# Mutating an antibody Fv against an IrrE-like protein

The target is an IrrE N-terminal-like domain-containing protein from Lactobacillaceae, possibly just one domain of it.

Target sequence: MKLPKQVKVSGIIYSIVEKKHPEDEGHTVWGFTDYEISKIYIRKGLSEQKKRQTLMHELVHAMLHEAGEDERCNDESIVNPLGNMLDQVLQDNPELINR

Starting Fv: VH: QVQLQQSGPELVKPGASVKISCKASGYTFTKYPINWVKQRPGQGLEWIGRILPYSGLTNYSEKFKGKATLTADKSSSTAYMHLSSLTSVDSAVYFCARNLLPIWFTFDFDYWGQGTSVTVSS VL: DILLTQSPAILSVSPGERVSLSCRASQSIAELLHWYQQRTNGSPRPLIKYADELVSGIPSRFSGSGSGTDFTLNINSVESEDIADYFCQQLNDSPTTFGAGTKLELK

Backbone model:
Amino acid sequence: MKLPKQVKVSGIIYSIVEKKHPEDEGHTVWGFTDYEISKIYIRKGLSEQKKRQTLMHELVHAMLHEAGEDERCNDESIVNPLGNMLDQVLQDNPELINR
Amino acid sequence: QVQLQQSGPELVKPGASVKISCKASGYTFTKYPINWVKQRPGQGLEWIGRILPYSGLTNYSEKFKGKATLTADKSSSTAYMHLSSLTSVDSAVYFCARNLLPIWFTFDFDYWGQGTSVTVSS
Amino acid sequence: DILLTQSPAILSVSPGERVSLSCRASQSIAELLHWYQQRTNGSPRPLIKYADELVSGIPSRFSGSGSGTDFTLNINSVESEDIADYFCQQLNDSPTTFGAGTKLELK
């Protein structure tokens, strides 16, 4: 599955940008969500499966932020399980997407 | 100065169990998954599983389900691997390794323990 | 599981020679391949990440290339301290898997 160019989260359009070396606080990462400019960065060298997993992970960051969860949106102990489960639920239930 | 210090060599009999420790220092232990890897002579490395110490969440390679059990003690910053019903194929060096990122589905291991030799002898 | 096939199993070289070690994946893993060095009785040491990214502190005589299924580790001019086993790791699929290694020896 190819990544979309953008995603709407609570009325806010997040651009999805592929970068070779995305960095967060000087560390190379697989993905990064910038709430201030509404961008999600995904590392280019990932497989399509891993880009999808990373996008779902970053979408949880954005969803929590836009829901007003300013502290929880950066808590990986919350984001990790939600992102993994979201990815699995959507893969197992494609009818949820193809309406 | 991230360090992972493992417990010492084990010599055990078939059918016994062993518990290997991996003590972490120099970082926030609870945030990063700890992975376990098996190495037999002449064999490649085999991923056993991992644990996120914050929640106790675990994920195992199918090959090692029922063989390995992973736990973590947050107060001592120590991860443990319990191996049950040991046989000669379990004789190996076992490593713990830290995920570089606090992200569960990544397998980028930046720091490794020194290894723990387990020898199962009849 | 994704199989990584490394060749050759053993490589004997003279100091100063250029060597190439191969790692081939059973299916595409994009650039999600790491290379490790392991000396006798040592722990794996990361050398190259994501096929071609040299780890900080690793000598520049090491380099990597490849994408998809075919990957190469190069040592431009072998030194005696490079005598070790070299392993590749794929990070594309769970479980992560490793090659059986290439043992580098001096003639």

The site combines loops around target W30 and G45 with helices carrying H57, E76 and N80. Numbering runs sequentially along each chain; binder residues are marked VH or VL, and unmarked ones belong to the target. All structures and outcomes here come from computation, with nothing measured at the bench. Each design is built on, and compared with, the best so far, called the reference.

## Design 1: VH I103E

Q: VH I103, in CDR-H3, packs against H57. How does a carboxylate fare there?

A: Computed binding goes up, and this becomes the reference. The glutamate still touches H57 but lies near the like-charged E58 and E76, while VL E31 loses its hold on G45. These contacts do not explain the gain.

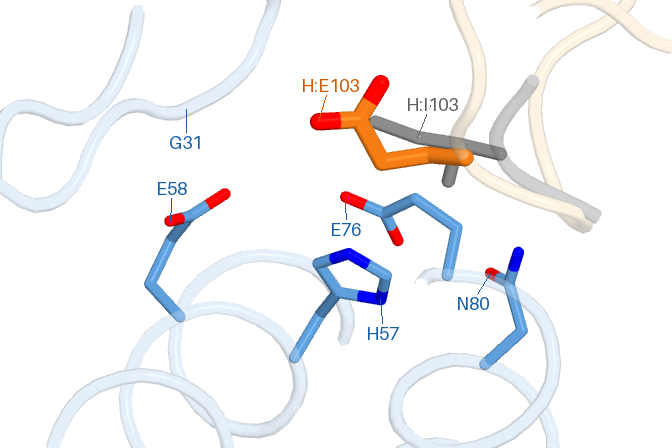
VH I103E near G31, H57, E58, E76 and N80, with the old side chain gray, the new one orange and target residues blue. Only one of the repeated predictions is pictured each time, with dashes for its possible hydrogen bonds; the description keeps to bonds found in a majority of the models.

## Design 2: VL L91R

Q: VL L91, in CDR-L3, rests on W30. What does arginine do?

A: The design is predicted to bind much more weakly and is dropped. No reliable pose emerges; a long, charged side chain may fit poorly here.

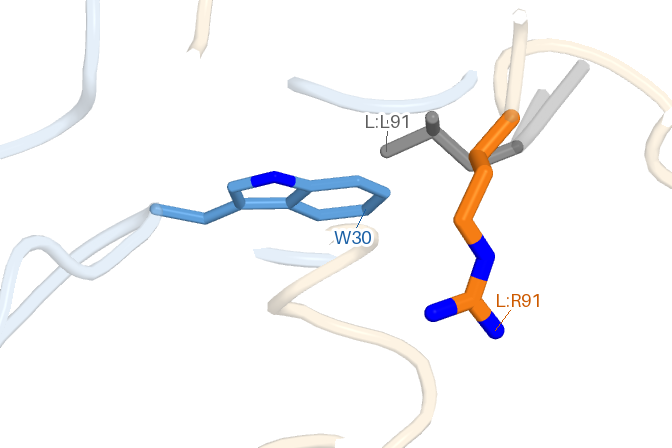
VL L91R beside W30.

## Design 3: VH S55G + VL E31A + VL L32F

Q: VH S55 grazes S77, VL E31 grazes G45, and VL L32 packs against W30 and L46. What if two shrink and the third grows?

A: The modelled interaction gets weaker, so the reference stays. With the pose uncertain, no single mutation can be blamed.

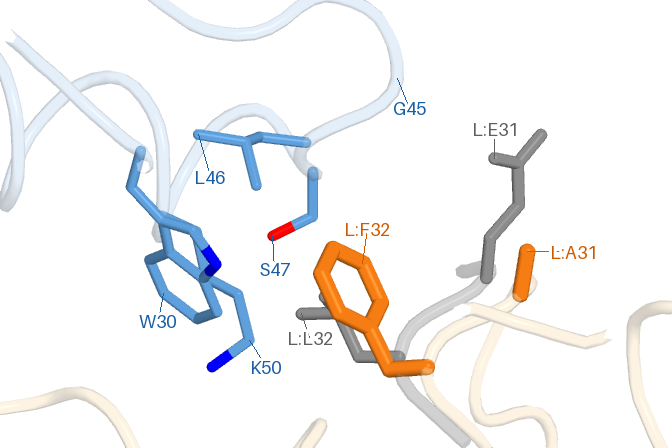
VL L32F and VL E31A with W30, G45, L46, S47 and K50.

## Design 4: VH Y32I + VL D93N

Q: VH Y32 brushes E25 and H27, and VL D93 brushes K50. Do these light touches matter?

A: Computed binding is essentially unchanged, and neither mutation is kept. The isoleucine finds no lasting partner and the asparagine only skims Q49, suggesting that both positions are peripheral.

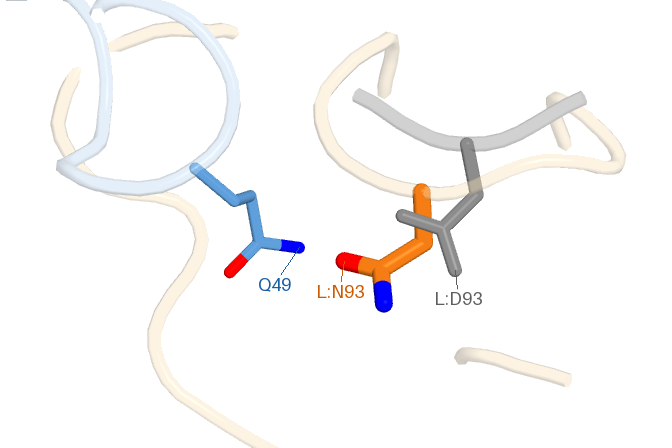
VL D93N beside Q49.

## Design 5: VH P102K + VL L32V + VL Y50T

Q: VH P102 packs on E76, its backbone hydrogen-bonded to N80. VL L32 touches W30 and L46, while VL Y50 hydrogen-bonds to W30 and lies against it and R43. What follows from replacing all three?

A: This design is predicted to bind far more tightly and becomes the reference. The pose shifts, and the lysine forms salt bridges with D24 and E76. Both smaller VL residues retain their predecessors' contacts, and threonine adds a backbone hydrogen bond to R43. Charge pairing plausibly helps, though the credit cannot be divided.

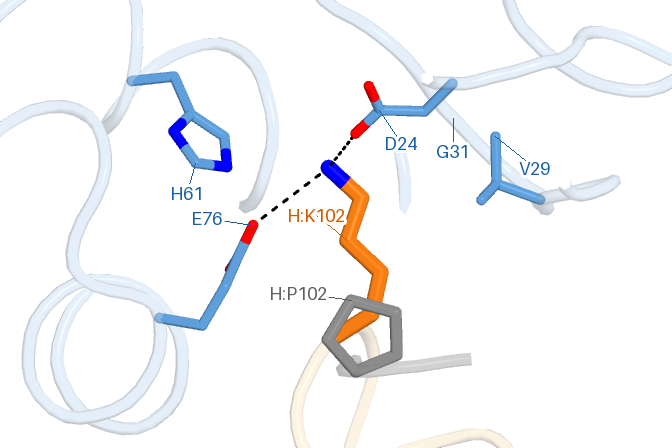
VH P102K with D24, V29, G31, H61 and E76.

## Design 6: VH K102W

Q: VH K102 pairs with D24 and E76. Can a large aromatic ring stand in?

A: The swap is computed to be strongly unfavorable and is discarded. Tryptophan packs on W30, T54, H57 and E76, but the salt bridges vanish and VH E103 loses contact with V29 and W30. Extra packing apparently cannot replace those interactions.

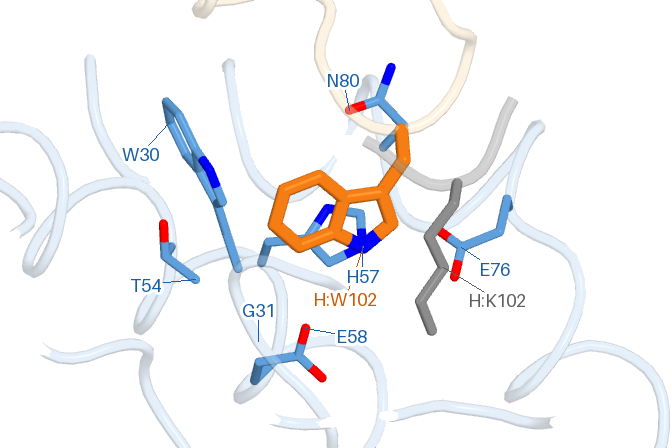
VH K102W with W30, G31, T54, H57, E58, E76 and N80.

## Design 7: VH L101E

Q: VH L101 lies against E76 and S77, with a backbone hydrogen bond to N80. How does glutamate compare?

A: Computed binding goes down, and leucine stays. Glutamate keeps the E76 and N80 contacts but loses S77. Reduced packing and an acid beside E76 are plausible causes.

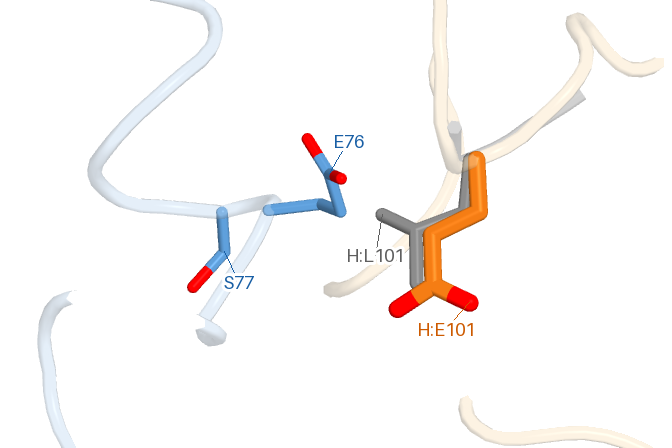
VH L101E beside E76 and S77.

## Design 8: VH K102D + VH E103Q + VL E53G

Q: VH K102 bridges to D24 and E76, VH E103 hydrogen-bonds to the backbone of W30 and G31, and VL E53 pairs with R43. What happens when all three charges change?

A: The modelled interaction gets much weaker, and the set is rejected. Glutamine preserves the backbone bonds, but aspartate faces the acidic D24 and E76, and glycine has no stable contact. Repulsion and lost salt bridges probably both contribute.

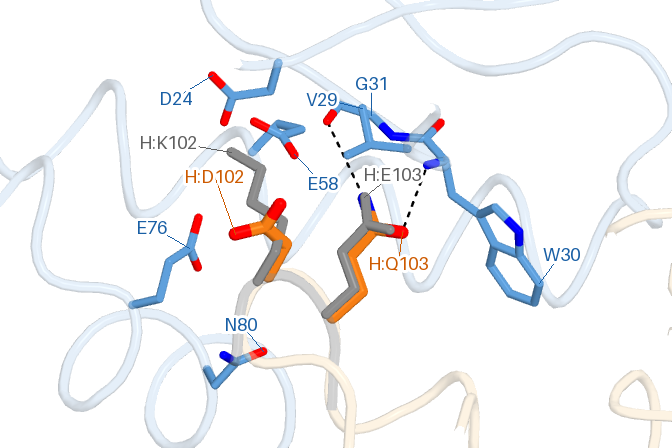
VH K102D and VH E103Q with D24, V29, W30, G31, E58, E76 and N80.

## Design 9: VH L101T

Q: What about a small, neutral threonine where VH L101 packs on E76 and S77?

A: It is predicted to bind far more weakly, leaving the reference unchanged. Only the backbone bond to N80 survives at this position, so threonine seems too short to cover the helix.

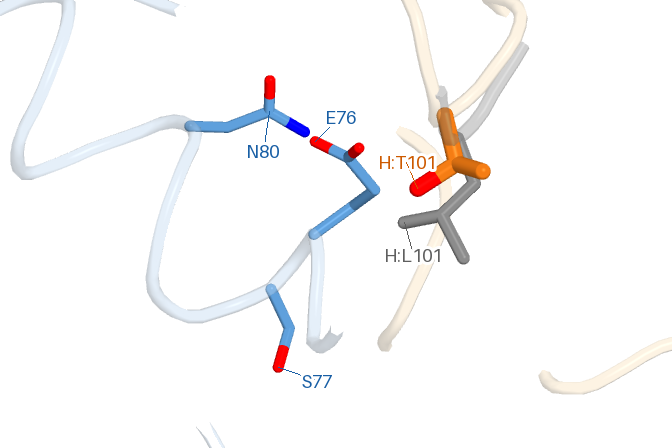
VH L101T with E76, S77 and N80.

## Design 10: VH L101Y + VL N92E

Q: VH L101 covers E76 and S77, and VL N92 hydrogen-bonds to S47 and, through backbone, to Q49. What do longer side chains bring?

A: The pair is computed to be favorable and is carried forward. Tyrosine packs on E76 and hydrogen-bonds to its backbone, while glutamate adds packing and hydrogen bonding at Q49. VL L91 loses its W30 contact. Better polar reach may explain the gain, but neither mutation is tested alone.

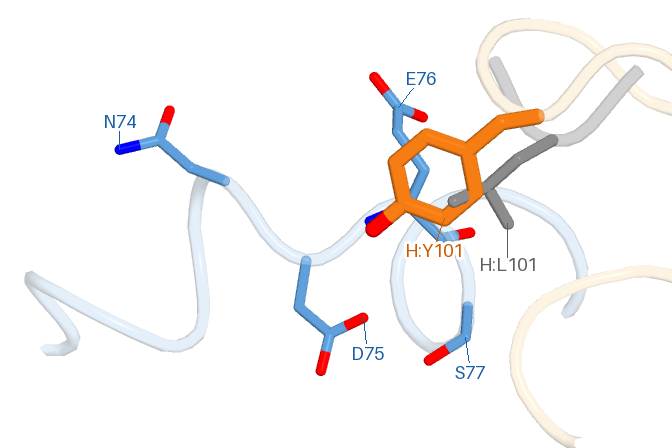
VH L101Y with N74, D75, E76 and S77.

## Design 11: VH E103S + VL D52S

Q: VH E103 holds the backbone of W30 and G31; VL D52 hydrogen-bonds to H21 and pairs with R43. Can serines do these jobs?

A: Computed binding falls sharply, and both acids stay. The pose is unreliable, so we can only suspect that serine lacks the reach or charge.

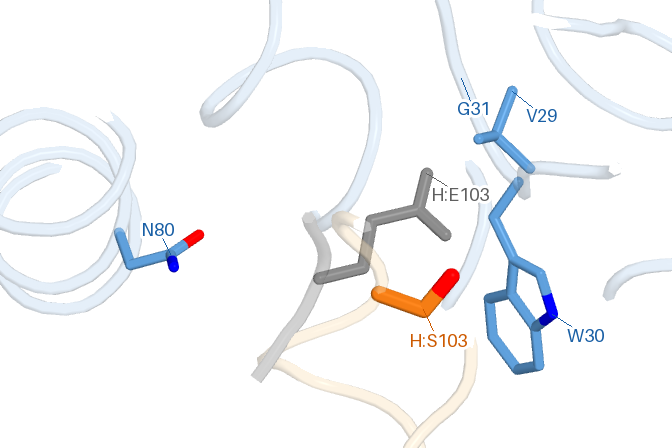
VH E103S with V29, W30, G31 and N80.

## Design 12: VH Y101R + VL E31H

Q: VH Y101 sits on E76, while VL E31 now touches G45 and forms salt bridges with K20 and R43. How do arginine and histidine fare?

A: The modelled interaction becomes far weaker, and neither is kept. No trustworthy pose is found. Removing the acid that faces K20 and R43 may be costly, but arginine could also be responsible.

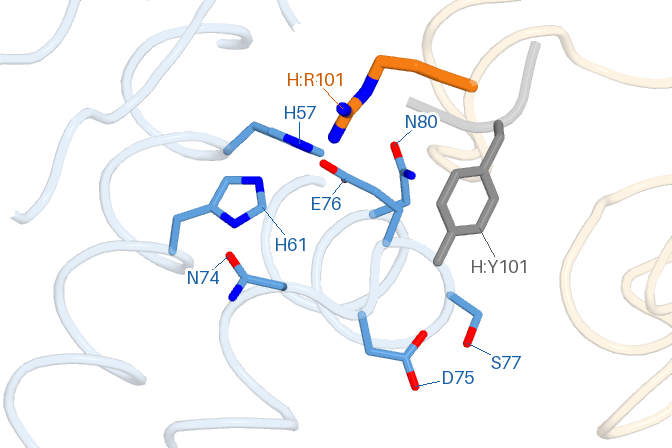
VH Y101R, laid onto the earlier design's pose, with H57, H61, N74, D75, E76, S77 and N80.

## Design 13: VH E103H + VH F105P

Q: VH E103 bonds to the backbone of W30 and G31, and VH F105 nestles among W30, Q53, T54 and H57. What do histidine and proline change?

A: Together they are computed to be highly unfavorable and are dropped. Histidine packs on V29 and W30 without the hydrogen bonds, proline touches only N84, and VH K102 loses several contacts. The loop probably loses both polar and aromatic anchoring.

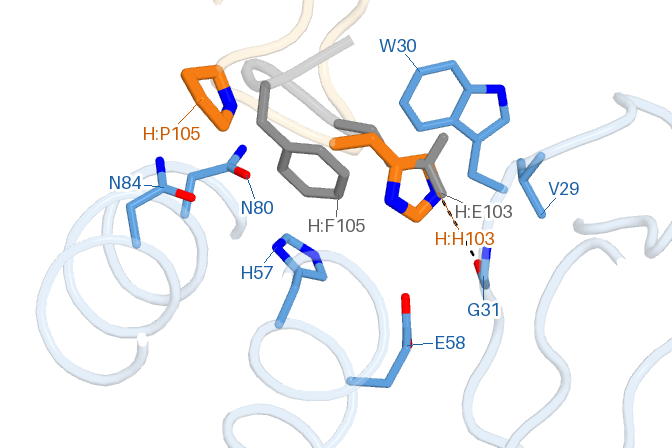
VH E103H and VH F105P with V29, W30, G31, H57, E58, N80 and N84.

## Design 14: VH E103W + VL K49T

Q: VH E103 also packs on V29 and W30, and framework residue VL K49 hydrogen-bonds to the T28 backbone. What if the first grows and the second shortens?

A: Computed binding drops steeply, so the reference stands. Tryptophan touches V29, W30 and H57, but neither new residue bonds to the target backbone. Either loss could matter.

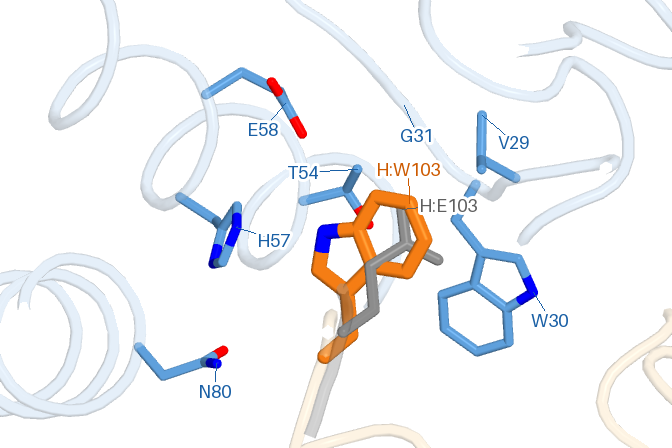
VH E103W with V29, W30, G31, T54, H57, E58 and N80.

## Design 15: VL L91I

Q: VL L91 now meets the target through a backbone hydrogen bond to K50. Does its isomer make a difference?

A: Isoleucine is predicted to bind more tightly, giving a new reference. The K50 bond persists and VL D93 loses one to Q49, so the contacts leave the improvement unexplained.

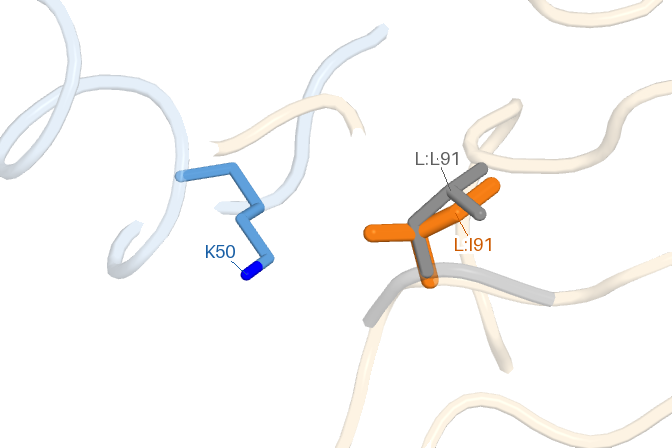
VL L91I beside K50.

## Design 16: VL T50I

Q: VL T50, in CDR-L2, packs against and hydrogen-bonds to both W30 and R43. What happens without its hydroxyl?

A: The modelled interaction weakens, and threonine stays. Isoleucine keeps the packing but loses the hydrogen bonds, which suggests that shape alone is insufficient here.

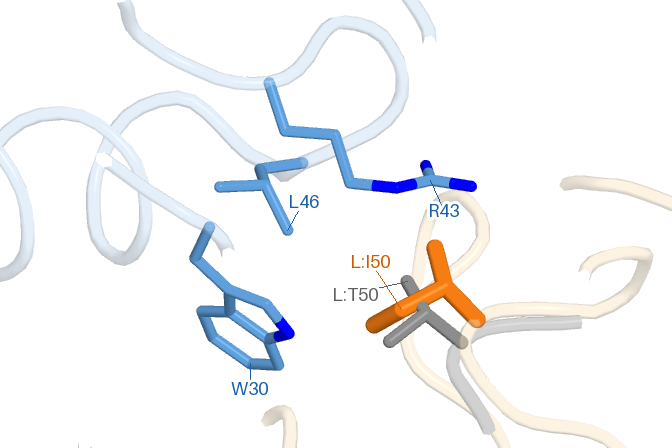
VL T50I with W30, R43 and L46.

## Design 17: VH W104F + VL A30S + VL T50I

Q: VH W104 spans S77, N80 and P81, VL A30 touches L46 and S47, and VL T50 bonds to W30 and R43. How does this combination fare?

A: It is predicted to bind much more weakly and is set aside. Phenylalanine retains only N80, serine only S47, and isoleucine again lacks the hydrogen bonds. Lost packing probably adds to the cost of VL T50I.

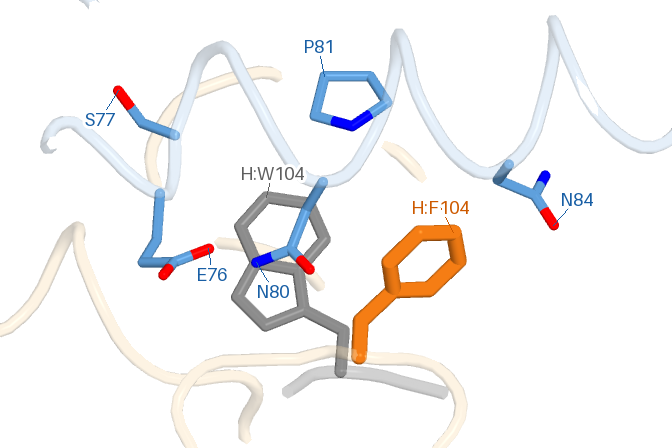
VH W104F with E76, S77, N80, P81 and N84.

## What this target wants

The best is design 15, carrying VH L101Y + P102K + I103E and VL L32V + Y50T + L91I + N92E. It has a confidently modelled interface and is predicted to bind far more tightly than the start.

Final Fv: VH: QVQLQQSGPELVKPGASVKISCKASGYTFTKYPINWVKQRPGQGLEWIGRILPYSGLTNYSEKFKGKATLTADKSSSTAYMHLSSLTSVDSAVYFCARNLYKEWFTFDFDYWGQGTSVTVSS VL: DILLTQSPAILSVSPGERVSLSCRASQSIAEVLHWYQQRTNGSPRPLIKTADELVSGIPSRFSGSGSGTDFTLNINSVESEDIADYFCQQIEDSPTTFGAGTKLELK

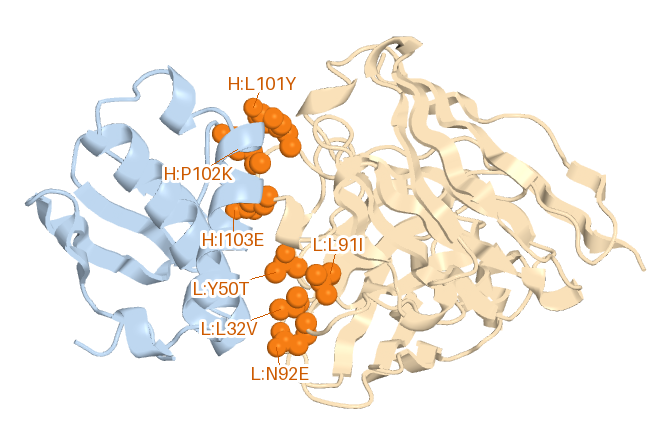
The final complex, with the target pale blue, the binder pale orange and side chains that differ from the start as orange spheres.

In CDR-H3, the predictions favor tyrosine at VH 101 against E76, lysine at VH 102 near D24 and E76, and glutamate at VH 103 reaching the backbone of W30 and G31. They also favor retaining VH W104 over N80 and P81, and VH F105 between W30 and H57.

On the other chain, the favored design places acids at VL 31, 52 and 53 around R43, a hydroxyl at VL 50 beside W30, compact hydrophobic residues at VL 32 and 91, and glutamate at VL 92 by S47 and Q49. Several of these preferences rest on combined mutations.

The predictions argue against short or acidic residues at VH 101, giving up the positive charge at VH 102, arginine at VL 91, and trading hydrogen bonds or salt bridges for bulk.